Editing a minibinder against a DUF4468 domain-containing protein

Our target is a DUF4468 domain-containing protein from Bacteroidaceae.

Target sequence: MRTKFLILSFFFCLIAYSQDKGYKMGLWGAYDQHPVVTMNKQTTDGLKYVESSRFISTVKNSSLNDDTKFVPQLGMSITQDSDSVYFDLNVYVNTVDASSVYIYKDSPILIKLSDGEILRLYCNKDVKDNIGTVFSATYNIIRYSVIANYRITPKDILKFKKGITKIRLEVNAEKCDMEFKKYKKDELGQFLLSAYSFVSQELNKQTDFEEGF

Starting binder: MLTKKEIAKKIKKYFGDEKGFEVLSVTPSNQKLKRKHLALFNMVFKKDGKINFAEVIYDSKKDKSVLVGYLR

Modelled complex:
Amino acid sequence: MRTKFLILSFFFCLIAYSQDKGYKMGLWGAYDQHPVVTMNKQTTDGLKYVESSRFISTVKNSSLNDDTKFVPQLGMSITQDSDSVYFDLNVYVNTVDASSVYIYKDSPILIKLSDGEILRLYCNKDVKDNIGTVFSATYNIIRYSVIANYRITPKDILKFKKGITKIRLEVNAEKCDMEFKKYKKDELGQFLLSAYSFVSQELNKQTDFEEGF
Amino acid sequence: MLTKKEIAKKIKKYFGDEKGFEVLSVTPSNQKLKRKHLALFNMVFKKDGKINFAEVIYDSKKDKSVLVGYLR
Repeated sequence: MRTKFLILSFFFCLIAYSQDKGYKMGLWGAYDQHPVVTMNKQTTDGLKYVESSRFISTVKNSSLNDDTKFVPQLGMSITQDSDSVYFDLNVYVNTVDASSVYIYKDSPILIKLSDGEILRLYCNKDVKDNIGTVFSATYNIIRYSVIANYRITPKDILKFKKGITKIRLEVNAEKCDMEFKKYKKDELGQFLLSAYSFVSQELNKQTDFEEGF
Repeated sequence: MLTKKEIAKKIKKYFGDEKGFEVLSVTPSNQKLKRKHLALFNMVFKKDGKINFAEVIYDSKKDKSVLVGYLR
């Protein structure tokens, strides 16, 4: 092996590490998920909006109630409206086993922390998908999905350090329960804390760039 | 009848031979499909230096794996 090849290999490792910080931390062990910023935009109303990736629920990290057709995946978003900043728990809910998905404004999500405390948050608007997207043309399967936002304060976000053992949300007027495996390190709570930090940092980076414009 | 572990191995092998495509994990999905011969799995893979999450349908009648979408 030539010295230049060795140097290039180290250089690529440094670049890859810098670009994938959130994902590389868990890659070799148990695929601990770490969030990334997936969207950074200005809304049509002129608000600044930053959104994280969502925690992927699998049989290794969670279980759903037996009758549920819906799979929630949780992330975080931050919005700046002039001098006001607010956060939403950003919840993607999908199904391949129903003909629609809807969540009404003021529908609750319950979040049970490891110490037994329960947070109750409310969906901020009606969301519905009765059109769907082709999931598999080969098997004629349609996926229906919505993104619901539940307003949350930084004070409540910081409670996720305790760990999250269960969530319950209302979808299609039915309970959708997801319990998280207690034999593993709290993945969801740490994911959401990191997401809160990353979306805040990304928003601040945008504000710093625009300073004095 | 193959176990979920055996199916996961088949999926890893099916996609692992593709150049520039490194399968890191395959796990059964919490989502169920109505047809009994179809099973849904989540796959973590690396391509072009980036880690991706995807969904795979395994068809036990055809012994075939189909990549259906990306999750992020």

Every structure and binding outcome here is a computed prediction, not a laboratory measurement.

We begin with Leu33Ala + Lys50Ala. The binder's loop residue Leu33 rests against target Val96, while Lys50, on its third strand, grazes target Asp20. In silico, the pair underperforms the start by a wide margin and is dropped. No reliable pose emerges. Losing leucine's hydrophobic contact is a plausible cause, but we cannot separate the edits.

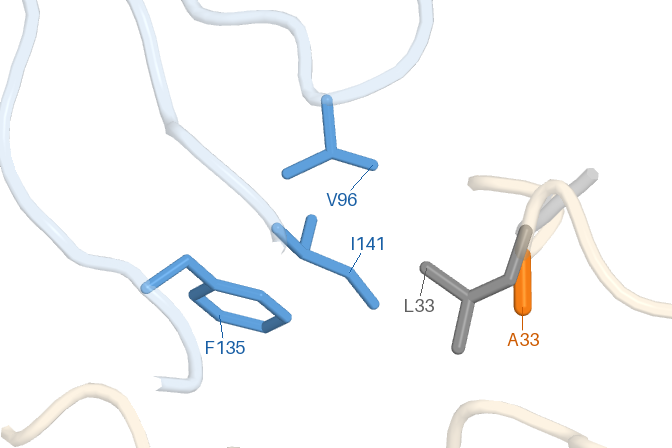
Leu33Ala laid onto the earlier pose, with the old side chain gray, the new one orange, and target Val96, Phe135 and Ile141 blue. These views use one predicted model apiece and draw its polar contacts as dashes; the description keeps to bonds found in a majority of the models.

Next is Phe53His + Val68Asn. Phe53, on the binder's third strand, touches target Tyr23, Gln33 and Ile56, and Val68, on the fourth, touches target Phe135. The computed result is about level, so we keep the start. The pose shifts, with histidine retaining only Ile56 and asparagine still meeting Phe135. New contacts elsewhere may offset the losses.

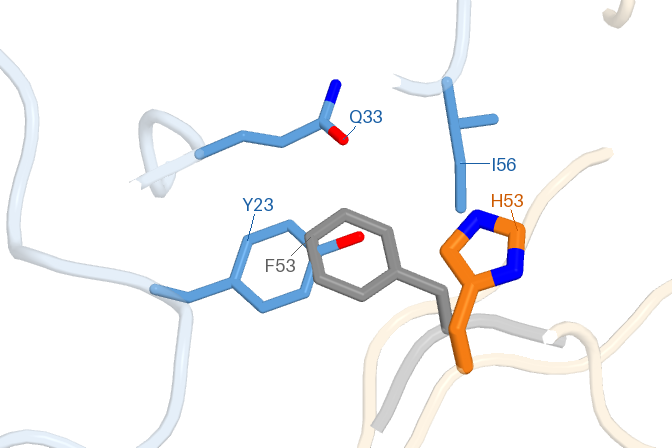
Phe53His with target Tyr23, Gln33 and Ile56.

Tyr70Val changes a fourth-strand residue that has no lasting contact with the target. It underperforms heavily in silico and is discarded. The binder can no longer be placed with confidence. Interface contacts do not explain this; perhaps the large ring supports the binder's own fold.

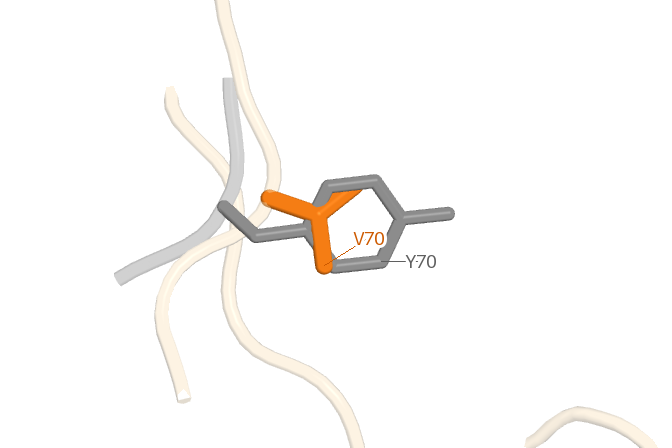
Tyr70Val laid onto the earlier pose, with no target residue near enough to draw.

Now consider Asn30Asp + Leu71Phe. In the binder's loop, Asn30 hydrogen-bonds to target Ser62 and the Thr58 backbone, and lies against Thr58, Val59 and Leu64. On the fourth strand, Leu71 meets target Ile56. This variant underperforms in silico, so the start stands. Aspartate bonds to target Ser57 instead and loses Val59, while phenylalanine finds no steady partner. Either a charge near nonpolar groups or a poorly fitting ring could be responsible.

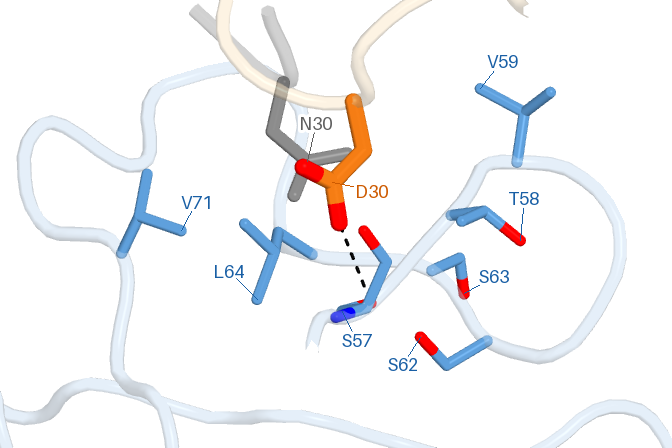
Asn30Asp with target Ser57, Thr58, Val59, Ser62 and Leu64.

Gln31Leu replaces a loop glutamine that touches target Val71, Thr95 and Val96 and hydrogen-bonds to Asn94 and the Val96 backbone. It outperforms the start in silico and becomes the best design so far. In a shifted pose, leucine nestles against target Val71, Asn94 and Thr95, and binder Lys32 gains a hydrogen bond to the target's Thr68 backbone. Nonpolar packing and the repositioned loop seem to outweigh the lost bonds.

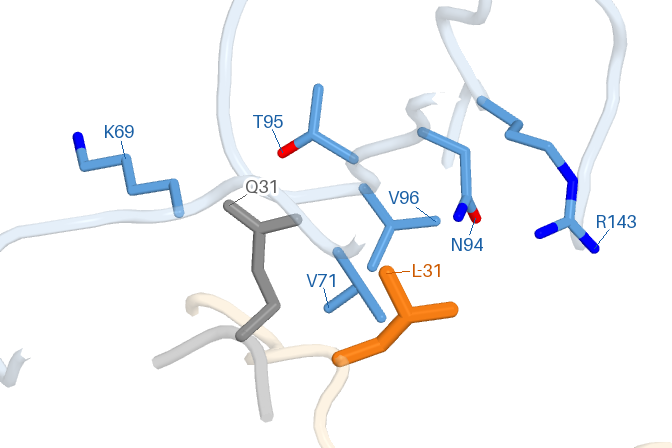
Gln31Leu with target Val71, Asn94, Thr95 and Val96.

On that background comes Phe53Leu + Gly69Glu. Binder Phe53 now touches only target Ile56, and Gly69, on the fourth strand, has no regular partner. Together they outperform the best design so far in silico, and both carry forward. The pose moves again: leucine reaches target Tyr23 as well as Ile56, and glutamate forms a salt bridge with target Arg143. Charge pairing, a more adaptable hydrophobic side chain, or both may account for the gain.

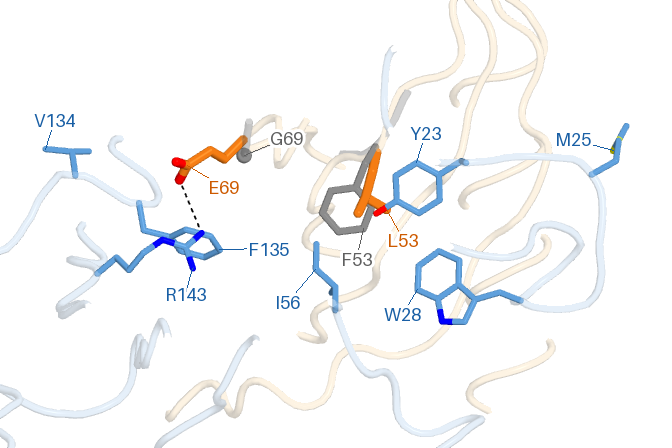
Phe53Leu + Gly69Glu with target Tyr23, Ile56, Phe135 and Arg143.

Asn30Leu takes us back to the loop, where the asparagine now hydrogen-bonds to target Ser57, Ser62 and the Thr58 backbone, and touches Thr58, Leu64 and Val71. In silico it outperforms the best design so far, and we keep it. Leucine contacts target Ser57, Thr58, Val59, Leu64 and Val71, while binder Ile51 picks up target Tyr23. The slightly bulkier side chain probably fills this partly nonpolar site more completely.

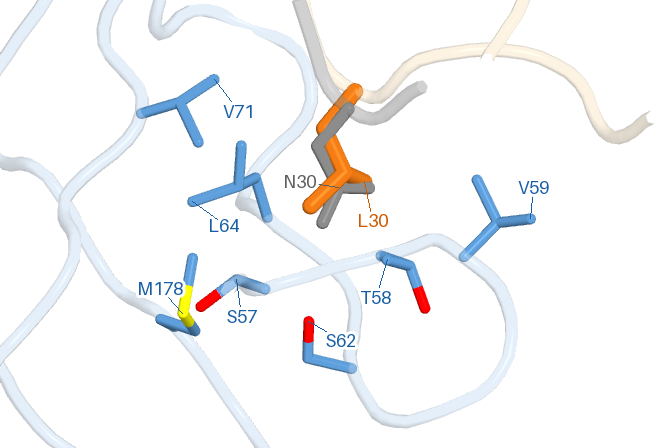
Asn30Leu with target Ser57, Thr58, Val59, Leu64 and Val71.

In Pro28Tyr + Val68Trp, the first-strand proline sits against target Val59 and the valine against target Phe135. The variant underperforms sharply in silico and is set aside. The binder shifts, tyrosine only brushes Val59, tryptophan holds no steady contact, and binder Glu69 loses its salt bridge. One or both rings may be too large for the earlier pose.

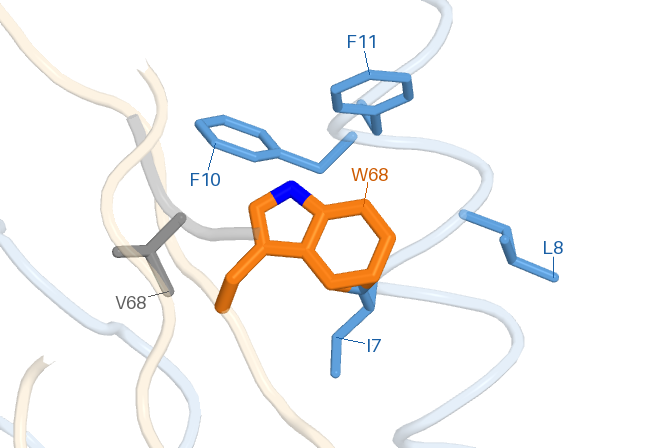
Val68Trp, with the old binder laid onto the new pose, near target Ile7, Leu8, Phe10 and Phe11.

Leu71Ala shortens the fourth-strand side chain that meets target Ile56. Alanine underperforms in silico, so leucine stays. The Ile56 contact disappears, the pose moves, and binder Glu69 parts from target Arg143. Because this edit stands alone, we can more safely infer that leucine's reach helps hold the strand against the target.

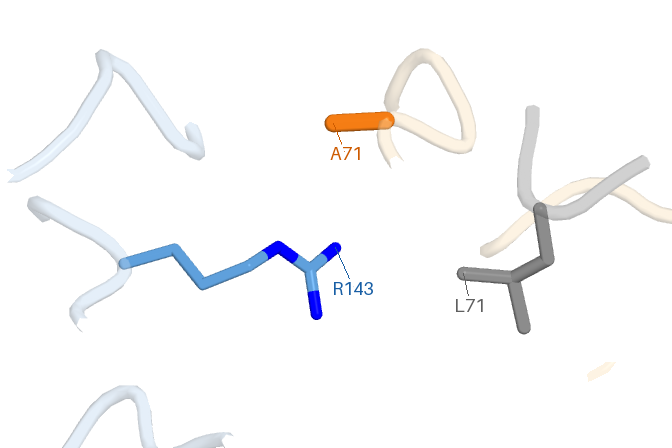
Leu71Ala, with the old binder laid onto the new pose, near target Arg143.

The next trial is Leu24Val + Leu30Ile. Binder Leu24, on the first strand, has no consistent target contact, whereas Leu30 touches target Ser57, Thr58, Val59, Leu64 and Val71. The combination underperforms in silico and is not kept. Valine finds target Met25, but isoleucine loses Ser57 and Val59, and binder Leu31 slips from target Asn94 and Thr95 toward Val96. Branching close to the backbone may disturb the loop, though either edit could be the cause.

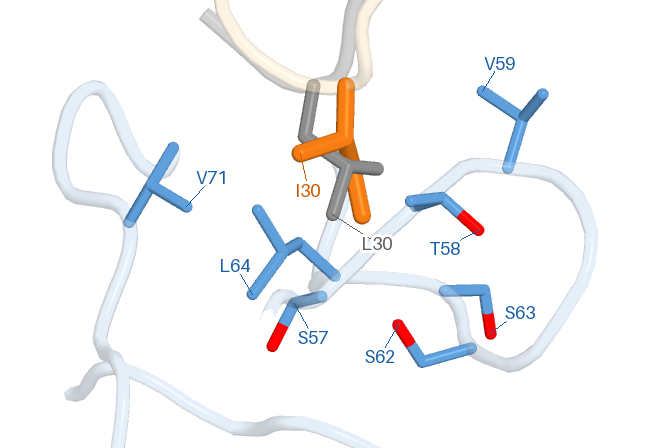
Leu30Ile with target Ser57, Thr58, Val59, Leu64 and Val71.

Val44Tyr alters a second-strand residue lying against target Tyr31. It roughly matches the best design so far in silico, and valine remains. Tyrosine meets target Tyr23 instead, which looks like an even trade between aromatic partners.

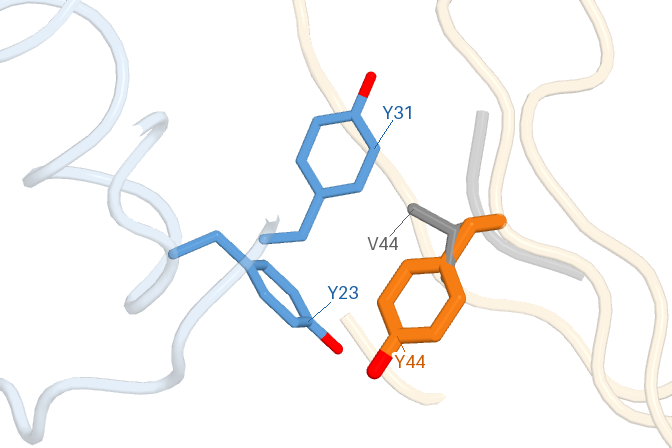
Val44Tyr with target Tyr23 and Tyr31.

With Leu40Tyr + Val68Met, we change residues on the second and fourth strands that both touch target Phe135. In silico this underperforms by a long way, and neither edit is retained. Both new side chains still reach Phe135, and methionine adds target Ser136. However, binder Ile57 loses Phe135, and binder Lys32 and Ile51 lose contacts too. Added bulk around that ring may crowd out existing packing.

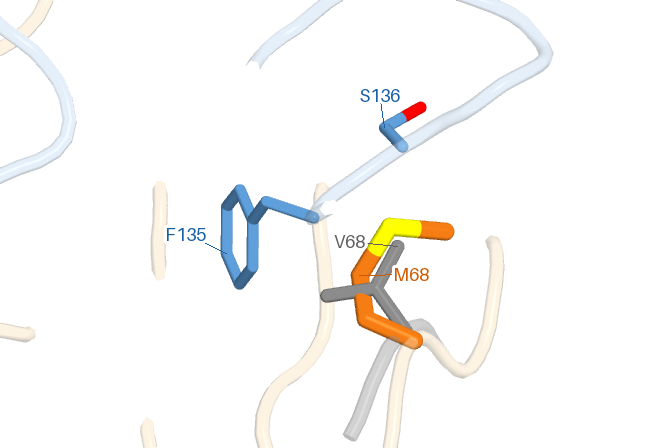
Val68Met with target Phe135 and Ser136.

Lys34Tyr replaces a loop lysine resting against target Asp97. The computed outcome is essentially unchanged, and lysine stays. Tyrosine also lies against Asp97, suggesting that this contact does not depend on a positive charge.

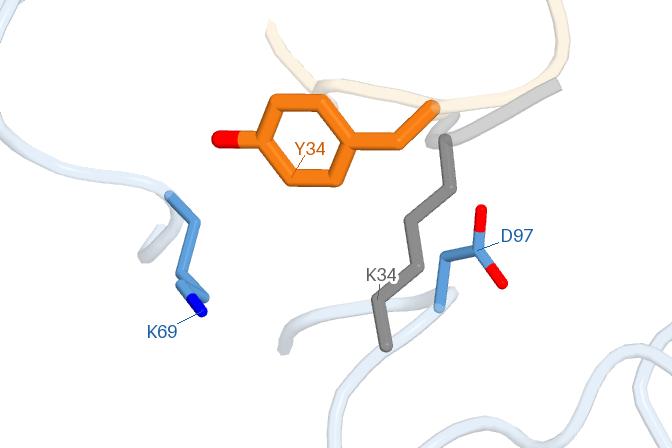
Lys34Tyr with target Lys69 and Asp97.

Now take Lys32Tyr + Leu38Val. The binder's loop residue Lys32 hydrogen-bonds to the target backbone at Asp66 and Thr68, and its second-strand Leu38 touches target Tyr139. The pair greatly underperforms in silico and is dropped. Tyrosine trades those bonds for contact with target Asp97, valine still meets Tyr139, and binder Leu30 loses target Leu64. A lost loop anchor is a likely explanation, although the shorter valine may contribute.

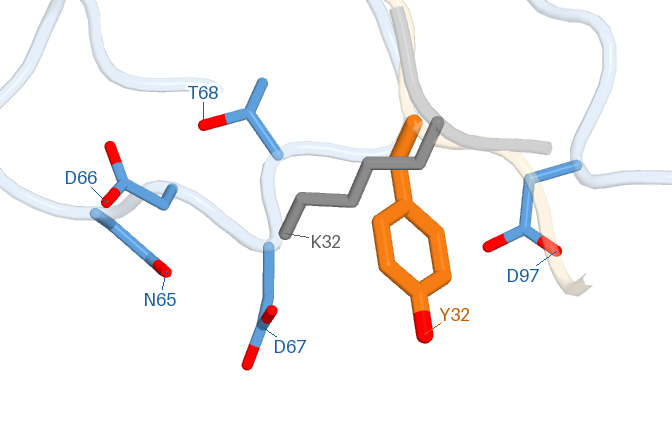
Lys32Tyr with target Asp66, Thr68 and Asp97.

Leu30Gln + Arg35Gln makes two loop edits. Binder Leu30 occupies the site around target Thr58, Leu64 and Val71, while Arg35 leans on target Tyr139 and hydrogen-bonds to its backbone. The result is a near tie in silico, so neither edit carries forward. Binder Gln30 keeps much of the packing and adds hydrogen bonds to target Thr58 and Ser62, and binder Gln35 retains only the backbone bond. A polar residue therefore seems workable at position 30 if it both packs and bonds, though the two edits could be offsetting each other.

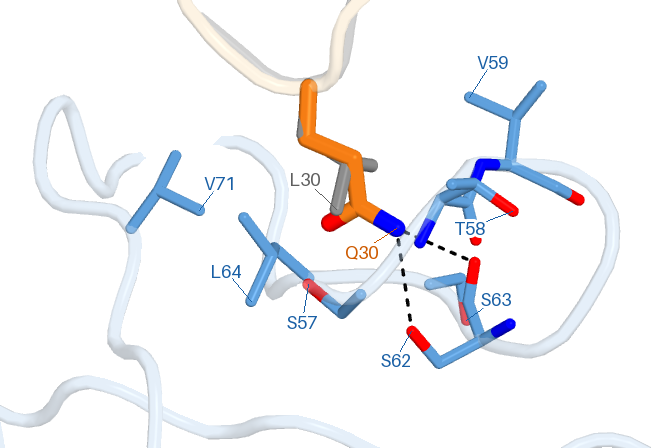
Leu30Gln with target Thr58, Ser62, Leu64 and Val71.

The best design overall carries Asn30Leu + Gln31Leu + Phe53Leu + Gly69Glu. It far outperforms the start in silico, and its interface is predicted with confidence.

Final binder: MLTKKEIAKKIKKYFGDEKGFEVLSVTPSLLKLKRKHLALFNMVFKKDGKINLAEVIYDSKKDKSVLVEYLR

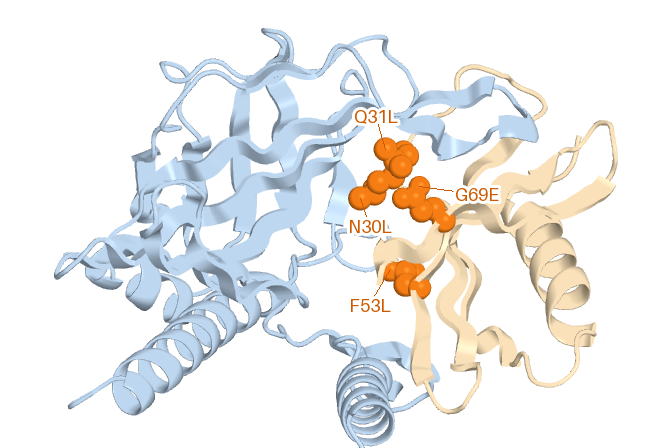
The whole final complex, with the target pale blue, the binder pale orange and the side chains that differ from the start as orange spheres.

So what does this target want from a binder? In the loop, the predictions favor leucine at positions 30 and 31, filling neighboring sites around target Val71, and each is supported by an edit made alone. Evidence from paired edits is less certain, but it suggests that position 30 accepts glutamine more readily than aspartate or isoleucine. It also favors keeping binder Lys32 for backbone hydrogen bonds and Leu33 for hydrophobic contact.

On the binder's strands, the predictions favor Leu71 against target Ile56 and, as a pair, Leu53 beside target Tyr23 and Ile56 with Glu69 opposite target Arg143. Moderately sized hydrophobic residues at binder positions 38, 40, 57 and 68 cover target Phe135 and Tyr139, while positions 34 and 44 tolerate tyrosine. For predicted binding, avoid trimming binder Leu71, be wary of added bulk at positions 28, 40 and 68, and keep Tyr70, which appears to matter even without a steady target contact.